# Mutating a nanobody against a winged helix-turn-helix protein

The target is a winged helix-turn-helix domain-containing protein from Candidatus Thermoplasmatota, possibly just one domain of it: MNVTLDVTYKIIRYILQSKNREFTQSEIHKNTGSSLGRINEVVQWLLSRNFVEKTKGKYYVLNPSGILSLFPLYRNMNDLCVYSIQLRGDKDKIIENLPKESVLCLDSALDHYSKYFRSDRICMYHKNPDLIKKRFEPYSGGIIKLEIYKPDMRLSKDQKNGITSKLRTIIDMTCDGKTYVAKDLFEDLWGIKFG

The starting binder is a nanobody: EVQLVESGGGLVQPGGSLRLSCVGSGRGVNIFSIGWYRQAPGQEPEFLARIWRSGSTDYADSVKGRFTISRDLAKSTVYLQMDYLKPEDTAVYYCNARFFNRDVEAWGQGTQVTVSS

Modelled complex:
């Protein structure tokens, strides 16, 4: 099952964000507009693999880490990185000066959600990397590494105030091979230990 | 929604000192930086100092060496220590919060500082 196809992703996103890890197929239909046939295909696929379970007319997300592990099969953040430079200066001052429509992702989004996470990476989605190139002077040997990623059509619903949502952040971290770095965010989202 | 409240203004003699406080309140919004500005009647607002989440600071040339911005994270308070005050420092002093999204700012109502004999 390709979880990165838009029709499938909408269903998976709803399931992973469901309140108390519980959902019905009717709720998915109402909130995503996806066809009942497609919803049933996705839910039955997850059920057959014990990623979800059915109890008393509702479904429960049993294995969110298993569902997350499907994304790297189809998506690699390294393939989406379109620009990378080294910079000197203060990370927060650089982030404040990013152009409009920048959306922080990966380490930079995780830094927003985690009190103790520290990184010298500035990671963001932007449609026009040339605006970034014009705004910042590269500095060989700089401690800060600025990385620009190619956005997708789903991003507008996967972000708020220029930062990827908690769920999108951990999906991106998983697609970067760094799910463990985001373990506290995982536990915040699903109330269970990562690992 | 974030609300900012300045305090610590007042009347002080030339050469004196004051410490202004900016207290933030509200839920659900991470402040990225806090800055201080001032405005005298009939003049444009003037940037004074800014402090970021990292603790990095920036100062206007006009106040370097006399003004110091600092913070107390436990109290959610940013301070502006003003030393060697001059009559030309007389103004309403405002704190400003910036959030990661540069289109969103919050301003306090201001506190009057008067430097006079």
């Amino acid at each position: 099952m390709n979880v990165t196809l838009d029709v499938t992703y909408k269903i998976i996103r709803y399931i992973l964000q469901s309140k108390n890890r519980e959902f019905t197929q009717s709720e998915i239909h109402k909130n995503t507009g996806s066809s009942l046939g497609r919803i049933n295909e996705v839910v039955q696929w997850l059920l057959s693999r014990n990623f979800v379970e059915k109890t008393k007319g509702k479904y429960y997300v049993l294995n969110p880490s298993g569902i997350l592990s499907l994304f790297p099969l189809y998506r690699n953040m390294n393939d989406l990185c379109v620009y990378s430079i080294q910079l000197r200066g203060d990370k927060d001052k650089i982030i404040e000066n990013l152009p409009k429509e920048s959306v922080l992702c990966l380490d930079s989004a995780l830094d927003h959600y985690s009190k103790y996470f520290r990184s010298d990476r500035i990671c963001m989605y932007h449609k026009n990397p040339d605006l970034i190139k014009k705004r910042f002077e590269p500095y060989s040997g700089g401690i800060i590494k600025l990385e620009i990623y190619k956005p997708d059509m789903r991003l507008s619903k996967d972000q708020k105030n220029g930062i990827t949502s908690k769920l999108r952040t951990i999906i991106d971290m998983t697609c970067d091979g760094k799910t463990y770095v985001a373990k506290d965010l995982f536990e915040d989202l699903w109330g269970i230990k990562f690992g | 929604e974030v609300q900012l409240v300045e305090s610590g203004g007042g009347l002080v003699q030339p050469g004196g000192s004051l410490r202004l406080s900016c207290v933030g309140s509200g839920r659900g919004v991470n402040i990225f930086s806090i800055g201080w500005y001032r405005q005298a009647p009939g003049q444009e607002p003037e940037f004074l100092a800014r402090i970021w989440r990292s603790g990095s600071t920036d100062y206007a040339d006009s106040v370097k060496g006399r003004f110091t911005i600092s913070r107390d994270l436990a109290k959610s308070t940013v301070y502006l220590q003003m030393d060697y005050l001059k009559p030309e420092d007389t103004a309403v002093y405002y704190c400003n919060a910036r959030f990661f999204n540069r289109d969103v700012e919050a301003w306090g109502q201001g506190t009057q500082v008067t430097v006079s004999s």

The site combines helical residues of the target, including D92, K93, I95, E96, D111 and H112, with loops bearing K100, L104 and G162. The nanobody meets it with all three of its binding loops, CDR1, CDR2 and CDR3. Residues are numbered sequentially along each chain, not by an antibody scheme.

Nothing here is measured: the structures are predicted, and each change in binding reflects how a model rates the interface. Every mutant is built on, and compared with, the best design so far, called the template. Mutations are always in the nanobody.

## CDR2 and its neighbours at the acidic patches

The first mutant combines R50Y and R53N in CDR2, and it ranks far worse in the prediction. In the template, R50 only grazes the target's E96, while R53 forms a salt bridge with the target's D111. The mutant has no reliable docked position. Losing two positive charges beside acidic residues may be responsible, but the two effects cannot be separated.

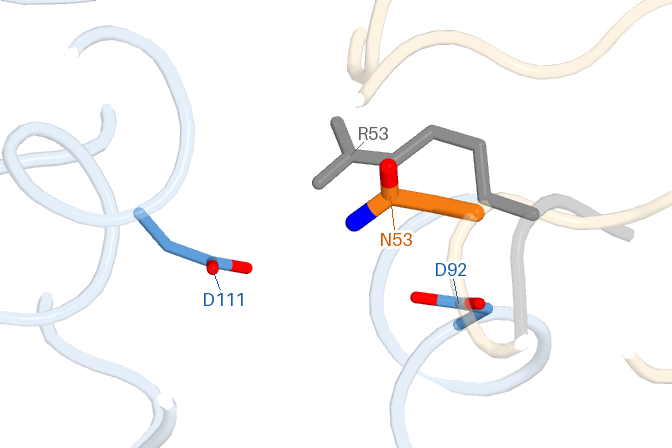
R53N near the target's D92 and D111, with the old side chain gray, the new one orange and target residues blue. Here and below, any dashes link polar atoms that lie close in one sampled model; only those that persist from model to model count as bonds in the text.

S54I and S56K in CDR2, together with R102Y in CDR3, are predicted to impair binding severely. Both serines hydrogen-bond to the target's D90, and R102 rests against the target's E96. After the mutations, the model cannot place the nanobody with confidence. Isoleucine cannot replace a serine's hydrogen bond, though any of the three changes could contribute.

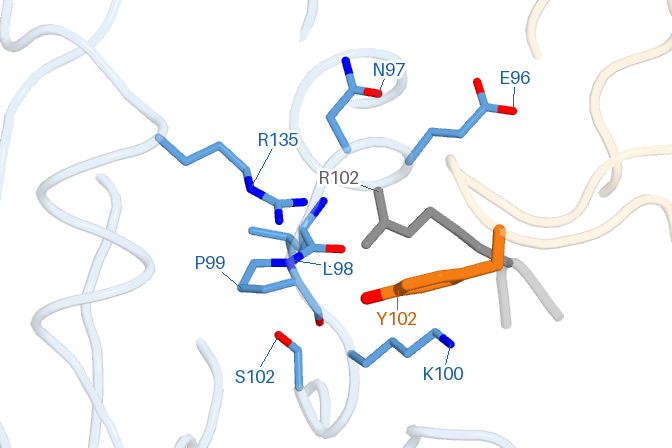
R102Y laid onto the template's pose, near the target's E96, K100 and R135.

With F32Y in CDR1, the modelled interaction is essentially unchanged. Phenylalanine lies against the target's I95 and E96, and tyrosine against D92 and I95. The ring keeps its hydrophobic partner, while the added hydroxyl finds no hydrogen bond to the target.

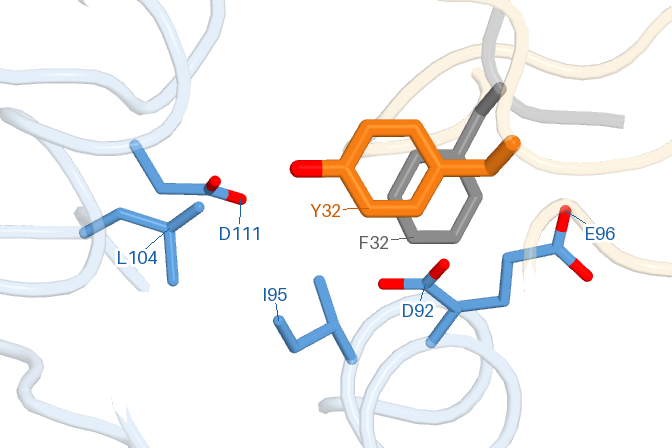
F32Y with the target's D92, I95 and E96.

R53V, a single CDR2 mutation, comes out far behind in the prediction. The salt bridge to the target's D111 is no longer possible, and no dependable complex emerges. A short, nonpolar side chain probably has little to offer this polar patch.

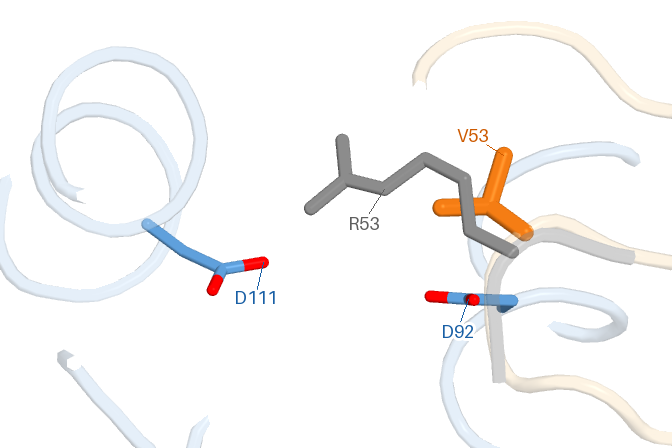
R53V laid onto the template's pose, with the target's D92 and D111.

T57A, also in CDR2, ranks level with the template. Threonine only brushes the target's K93, and alanine makes no lasting contact. A hydrogen bond between the nanobody's N30 and the target's H112 also disappears, without evident cost. The starting design remains the template.

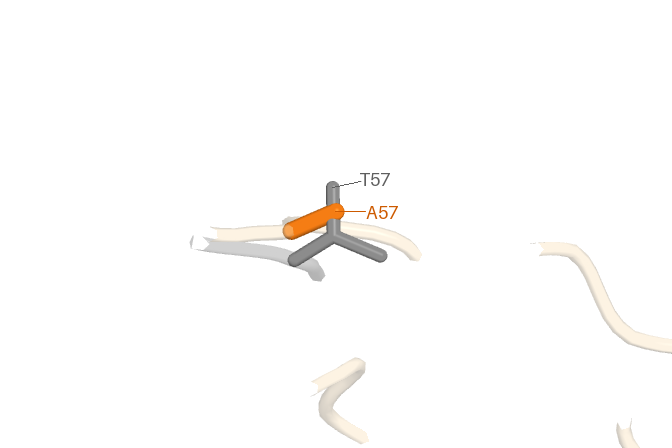
T57A, with no target residue close enough to be drawn.

## CDR3 and CDR1, between helix and loop

The predicted effect of R98F in CDR3 is strongly negative. Arginine pairs with the target's E96, and with phenylalanine in its place the docking becomes uncertain. An aromatic ring supplies neither charge nor hydrogen bonds to a carboxylate, which suggests that this salt bridge anchors the interface.

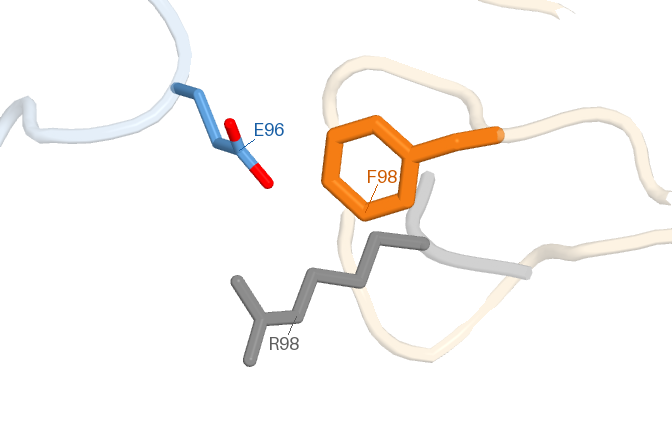
R98F and the target's E96.

N30G, R53H and F100Y change one residue in each CDR, and the modelled interaction gets stronger. G30 hydrogen-bonds to the target's H112 through its backbone, a partner that N30 also bonded to. H53 gives up the salt bridge, instead lying against the target's H112 and hydrogen-bonding to the backbone of D111 and H112. Y100 keeps phenylalanine's contacts with the target's I95, L104 and G162, and adds H112 and I163.

Elsewhere, the target's N161 gains a hydrogen bond from the backbone of the nanobody's V29, a contact with F99 and a backbone-to-backbone bond with N101. The nanobody's W52 and S56 lose their hydrogen bonds to the target's E96 and D90, respectively. A closer fit around H112 and N161 may outweigh these losses, although no single mutation can claim the gain. All three enter the template.

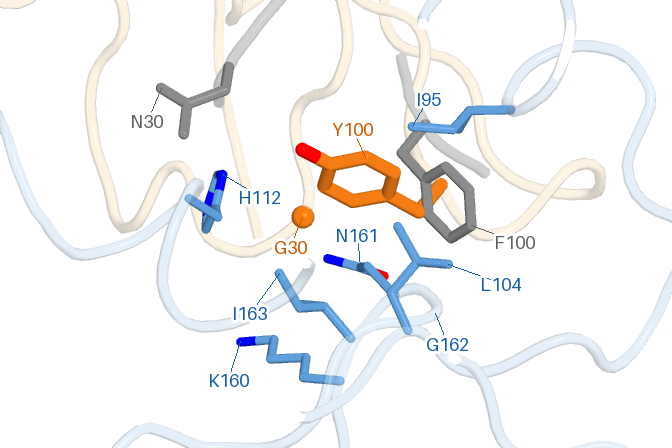
F100Y and N30G among the target's I95, L104, H112, N161 and I163.

N101P in CDR3 ranks much worse. The template's N101 sits against the target's N161, backbone bonded to backbone, whereas the proline mutant has no trustworthy pose. Proline lacks an amide hydrogen and restricts the chain's shape, and either property could disrupt that pairing.

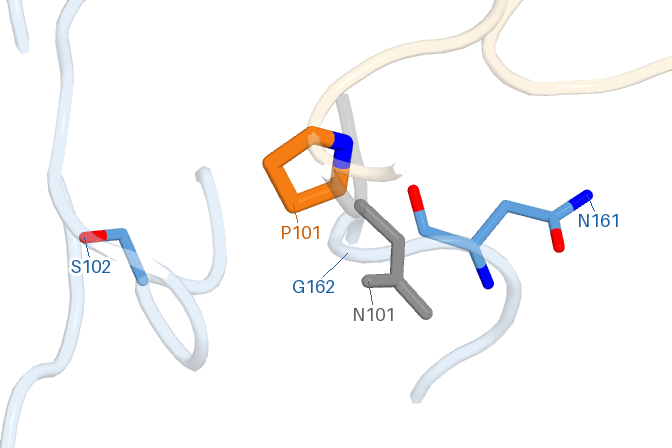
N101P beside the target's N161 and G162.

Combining G30I, W52M and N101H, again across all three CDRs, makes the modelled interaction far weaker. In the template, G30 bonds to the target's H112, W52 covers D92 and K93, and N101 pairs with N161. The mutant's placement is too uncertain to show new contacts. Added bulk at positions 30 and 101, or loss of the ring at 52, could each be the cause.

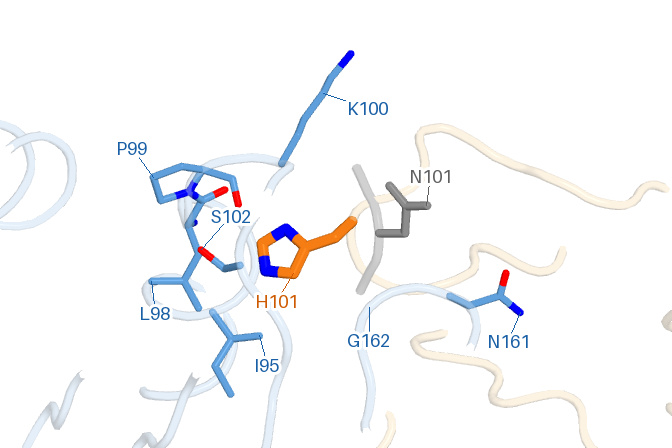
N101H with the target's K100, N161 and G162.

S54I in CDR2 with Y100V in CDR3 falls far behind in the prediction, with no convincing complex. S54 in this template hydrogen-bonds to the target's D92, which an isoleucine side chain cannot do. Valine is probably too small to span the surface that Y100 covers, from the target's I95 and L104 to I163. Either loss might suffice.

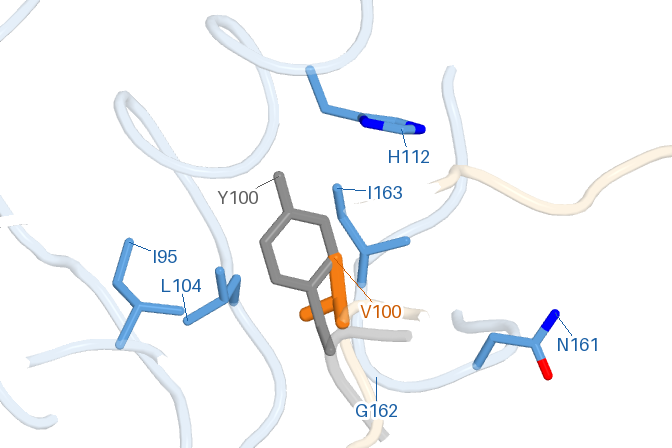
Y100V laid onto the template's pose, with the target's I95, L104, H112 and I163.

For V29A in CDR1 plus R98Y and D103L in CDR3, the predicted effect is heavily negative. V29 touches the target's K160 and bonds to N161, while R98 and D103 form salt bridges with the target's E96 and K100. The model finds no settled arrangement for the mutant. Given the R98F result, losing the arginine is a likely cause, though it is not isolated here.

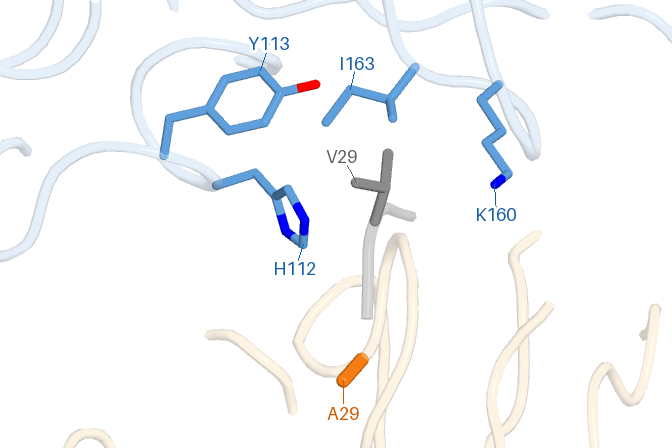
V29A laid onto the template's pose, near the target's H112, K160 and I163.

## The D92–E96 helix and the rim of the site

F32H in CDR1 is predicted to improve binding. Phenylalanine contacts the target's D92, I95 and E96 without hydrogen bonding. Histidine still lies against D92 and I95, and also hydrogen-bonds to both acids. A compact polar ring seems to suit this mixed surface, adding bonds that tyrosine does not make. The gain comes despite the nanobody's R27 approaching the target's like-charged K160, and H32 joins the template.

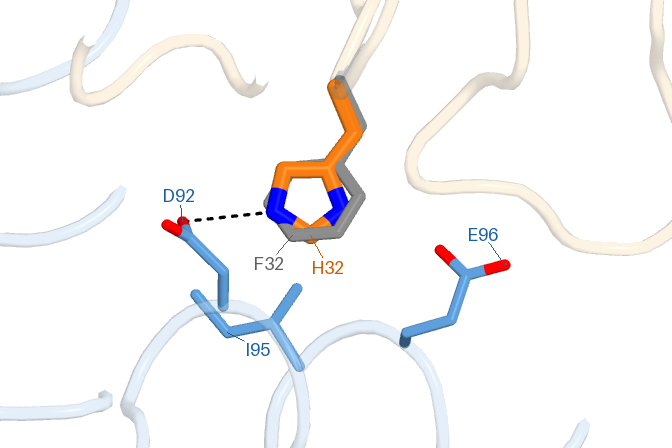
F32H with the target's D92, I95 and E96.

V29T and G30Q in CDR1, with D58S in CDR2, leave the prediction about where it was. T29 loses valine's backbone bond to the target's N161 and barely reaches H112. Q30 trades glycine's bond to H112 for contact with the target's I163, and S58 drops the salt bridge to the target's K93. Meanwhile, the nanobody's W52 regains its bond to E96, and H53 loses its bond to the D111 backbone. These changes may offset one another, and the template stays as it is.

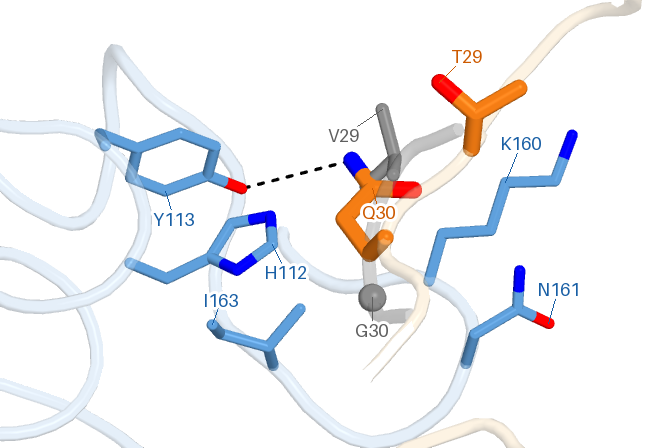
G30Q and V29T near the target's H112, K160, N161 and I163.

R102P in CDR3 ranks neither better nor worse. Arginine hydrogen-bonds to the backbone of the target's E96, while proline leans on the target's K100 instead. The loop thus appears to accept proline here, unlike at the neighbouring position 101. The template keeps R102.

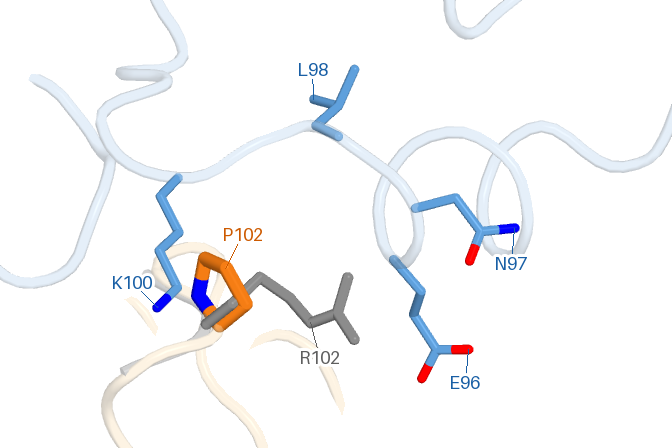
R102P with the target's E96 and K100.

Pairing W52Y in CDR2 with D103S in CDR3 comes out ahead in the prediction. Tryptophan covers the target's D92 and K93, whereas tyrosine lies against D92 and E96 and hydrogen-bonds to E96. S103 gives up the salt bridge to the target's K100 and scarcely touches it. The nanobody's V29 gains contact with the target's K160, and H53 loses its bond to the D111 backbone. Tyrosine's hydroxyl is a plausible source of the gain, but neither mutation is tested alone. Both pass into the template.

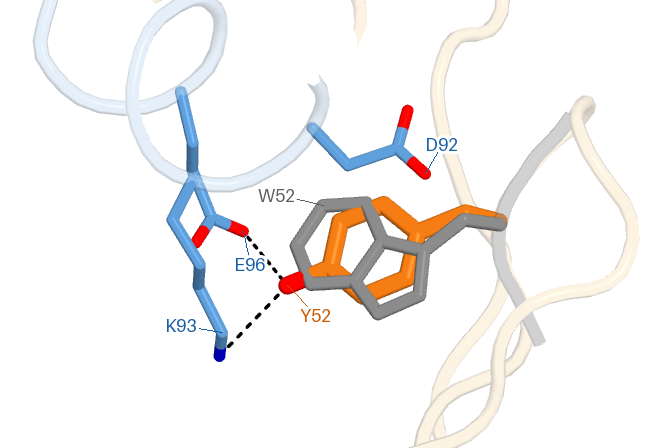
W52Y with the target's D92, K93 and E96.

With G30Y in CDR1, the modelled interaction gets much weaker, and the template is retained. Glycine here only skims the target's H112, K160, N161 and I163. Tyrosine presses against Y113, K160 and I163, but the nanobody's V29 loses its contact with K160 and switches its backbone bond from N161 to H112. The large ring probably displaces CDR1, so extra contact at one residue need not mean a better interface.

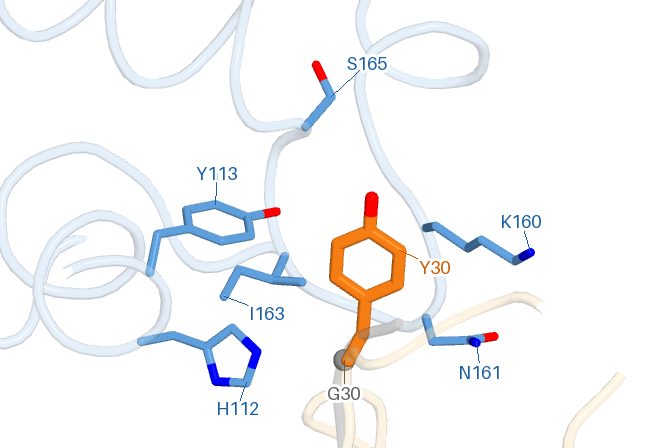
G30Y among the target's H112, Y113, K160, N161 and I163.

## The interface as a whole

The best design carries N30G, F32H, W52Y, R53H, F100Y and D103S. It ranks far better than the start, with a confidently predicted interface, and its sequence is: EVQLVESGGGLVQPGGSLRLSCVGSGRGVGIHSIGWYRQAPGQEPEFLARIYHSGSTDYADSVKGRFTISRDLAKSTVYLQMDYLKPEDTAVYYCNARFYNRSVEAWGQGTQVTVSS

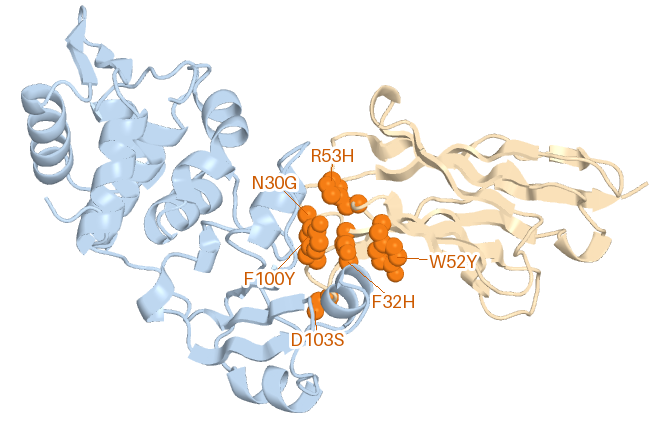
The final complex, with the target pale blue, the nanobody pale orange and side chains that differ from the start as orange spheres.

Along the target's D92–E96 helix, the predictions favor a positive charge and polar rings. The nanobody's R98 pairs with E96, Y52 hydrogen-bonds to the same acid, and H32 bonds to D92 while resting on I95. The small, polar S54 also bonds to D92.

Around the target's H112 and N161, they favor a hydrogen-bonding side chain such as histidine at nanobody position 53, and a large aromatic at 100 to cover I95, L104 and I163. V29 and N101 hold N161 through their backbones, with F99 alongside. Positions 57 and 102 look more permissive, and the salt bridges from 58 and 103 appear dispensable in the combinations tried.

The predictions argue against phenylalanine at 98, valine at 53, proline at 101 and tyrosine at 30. Isoleucine at 54 and valine at 100 also look risky, although they appear only alongside other mutations.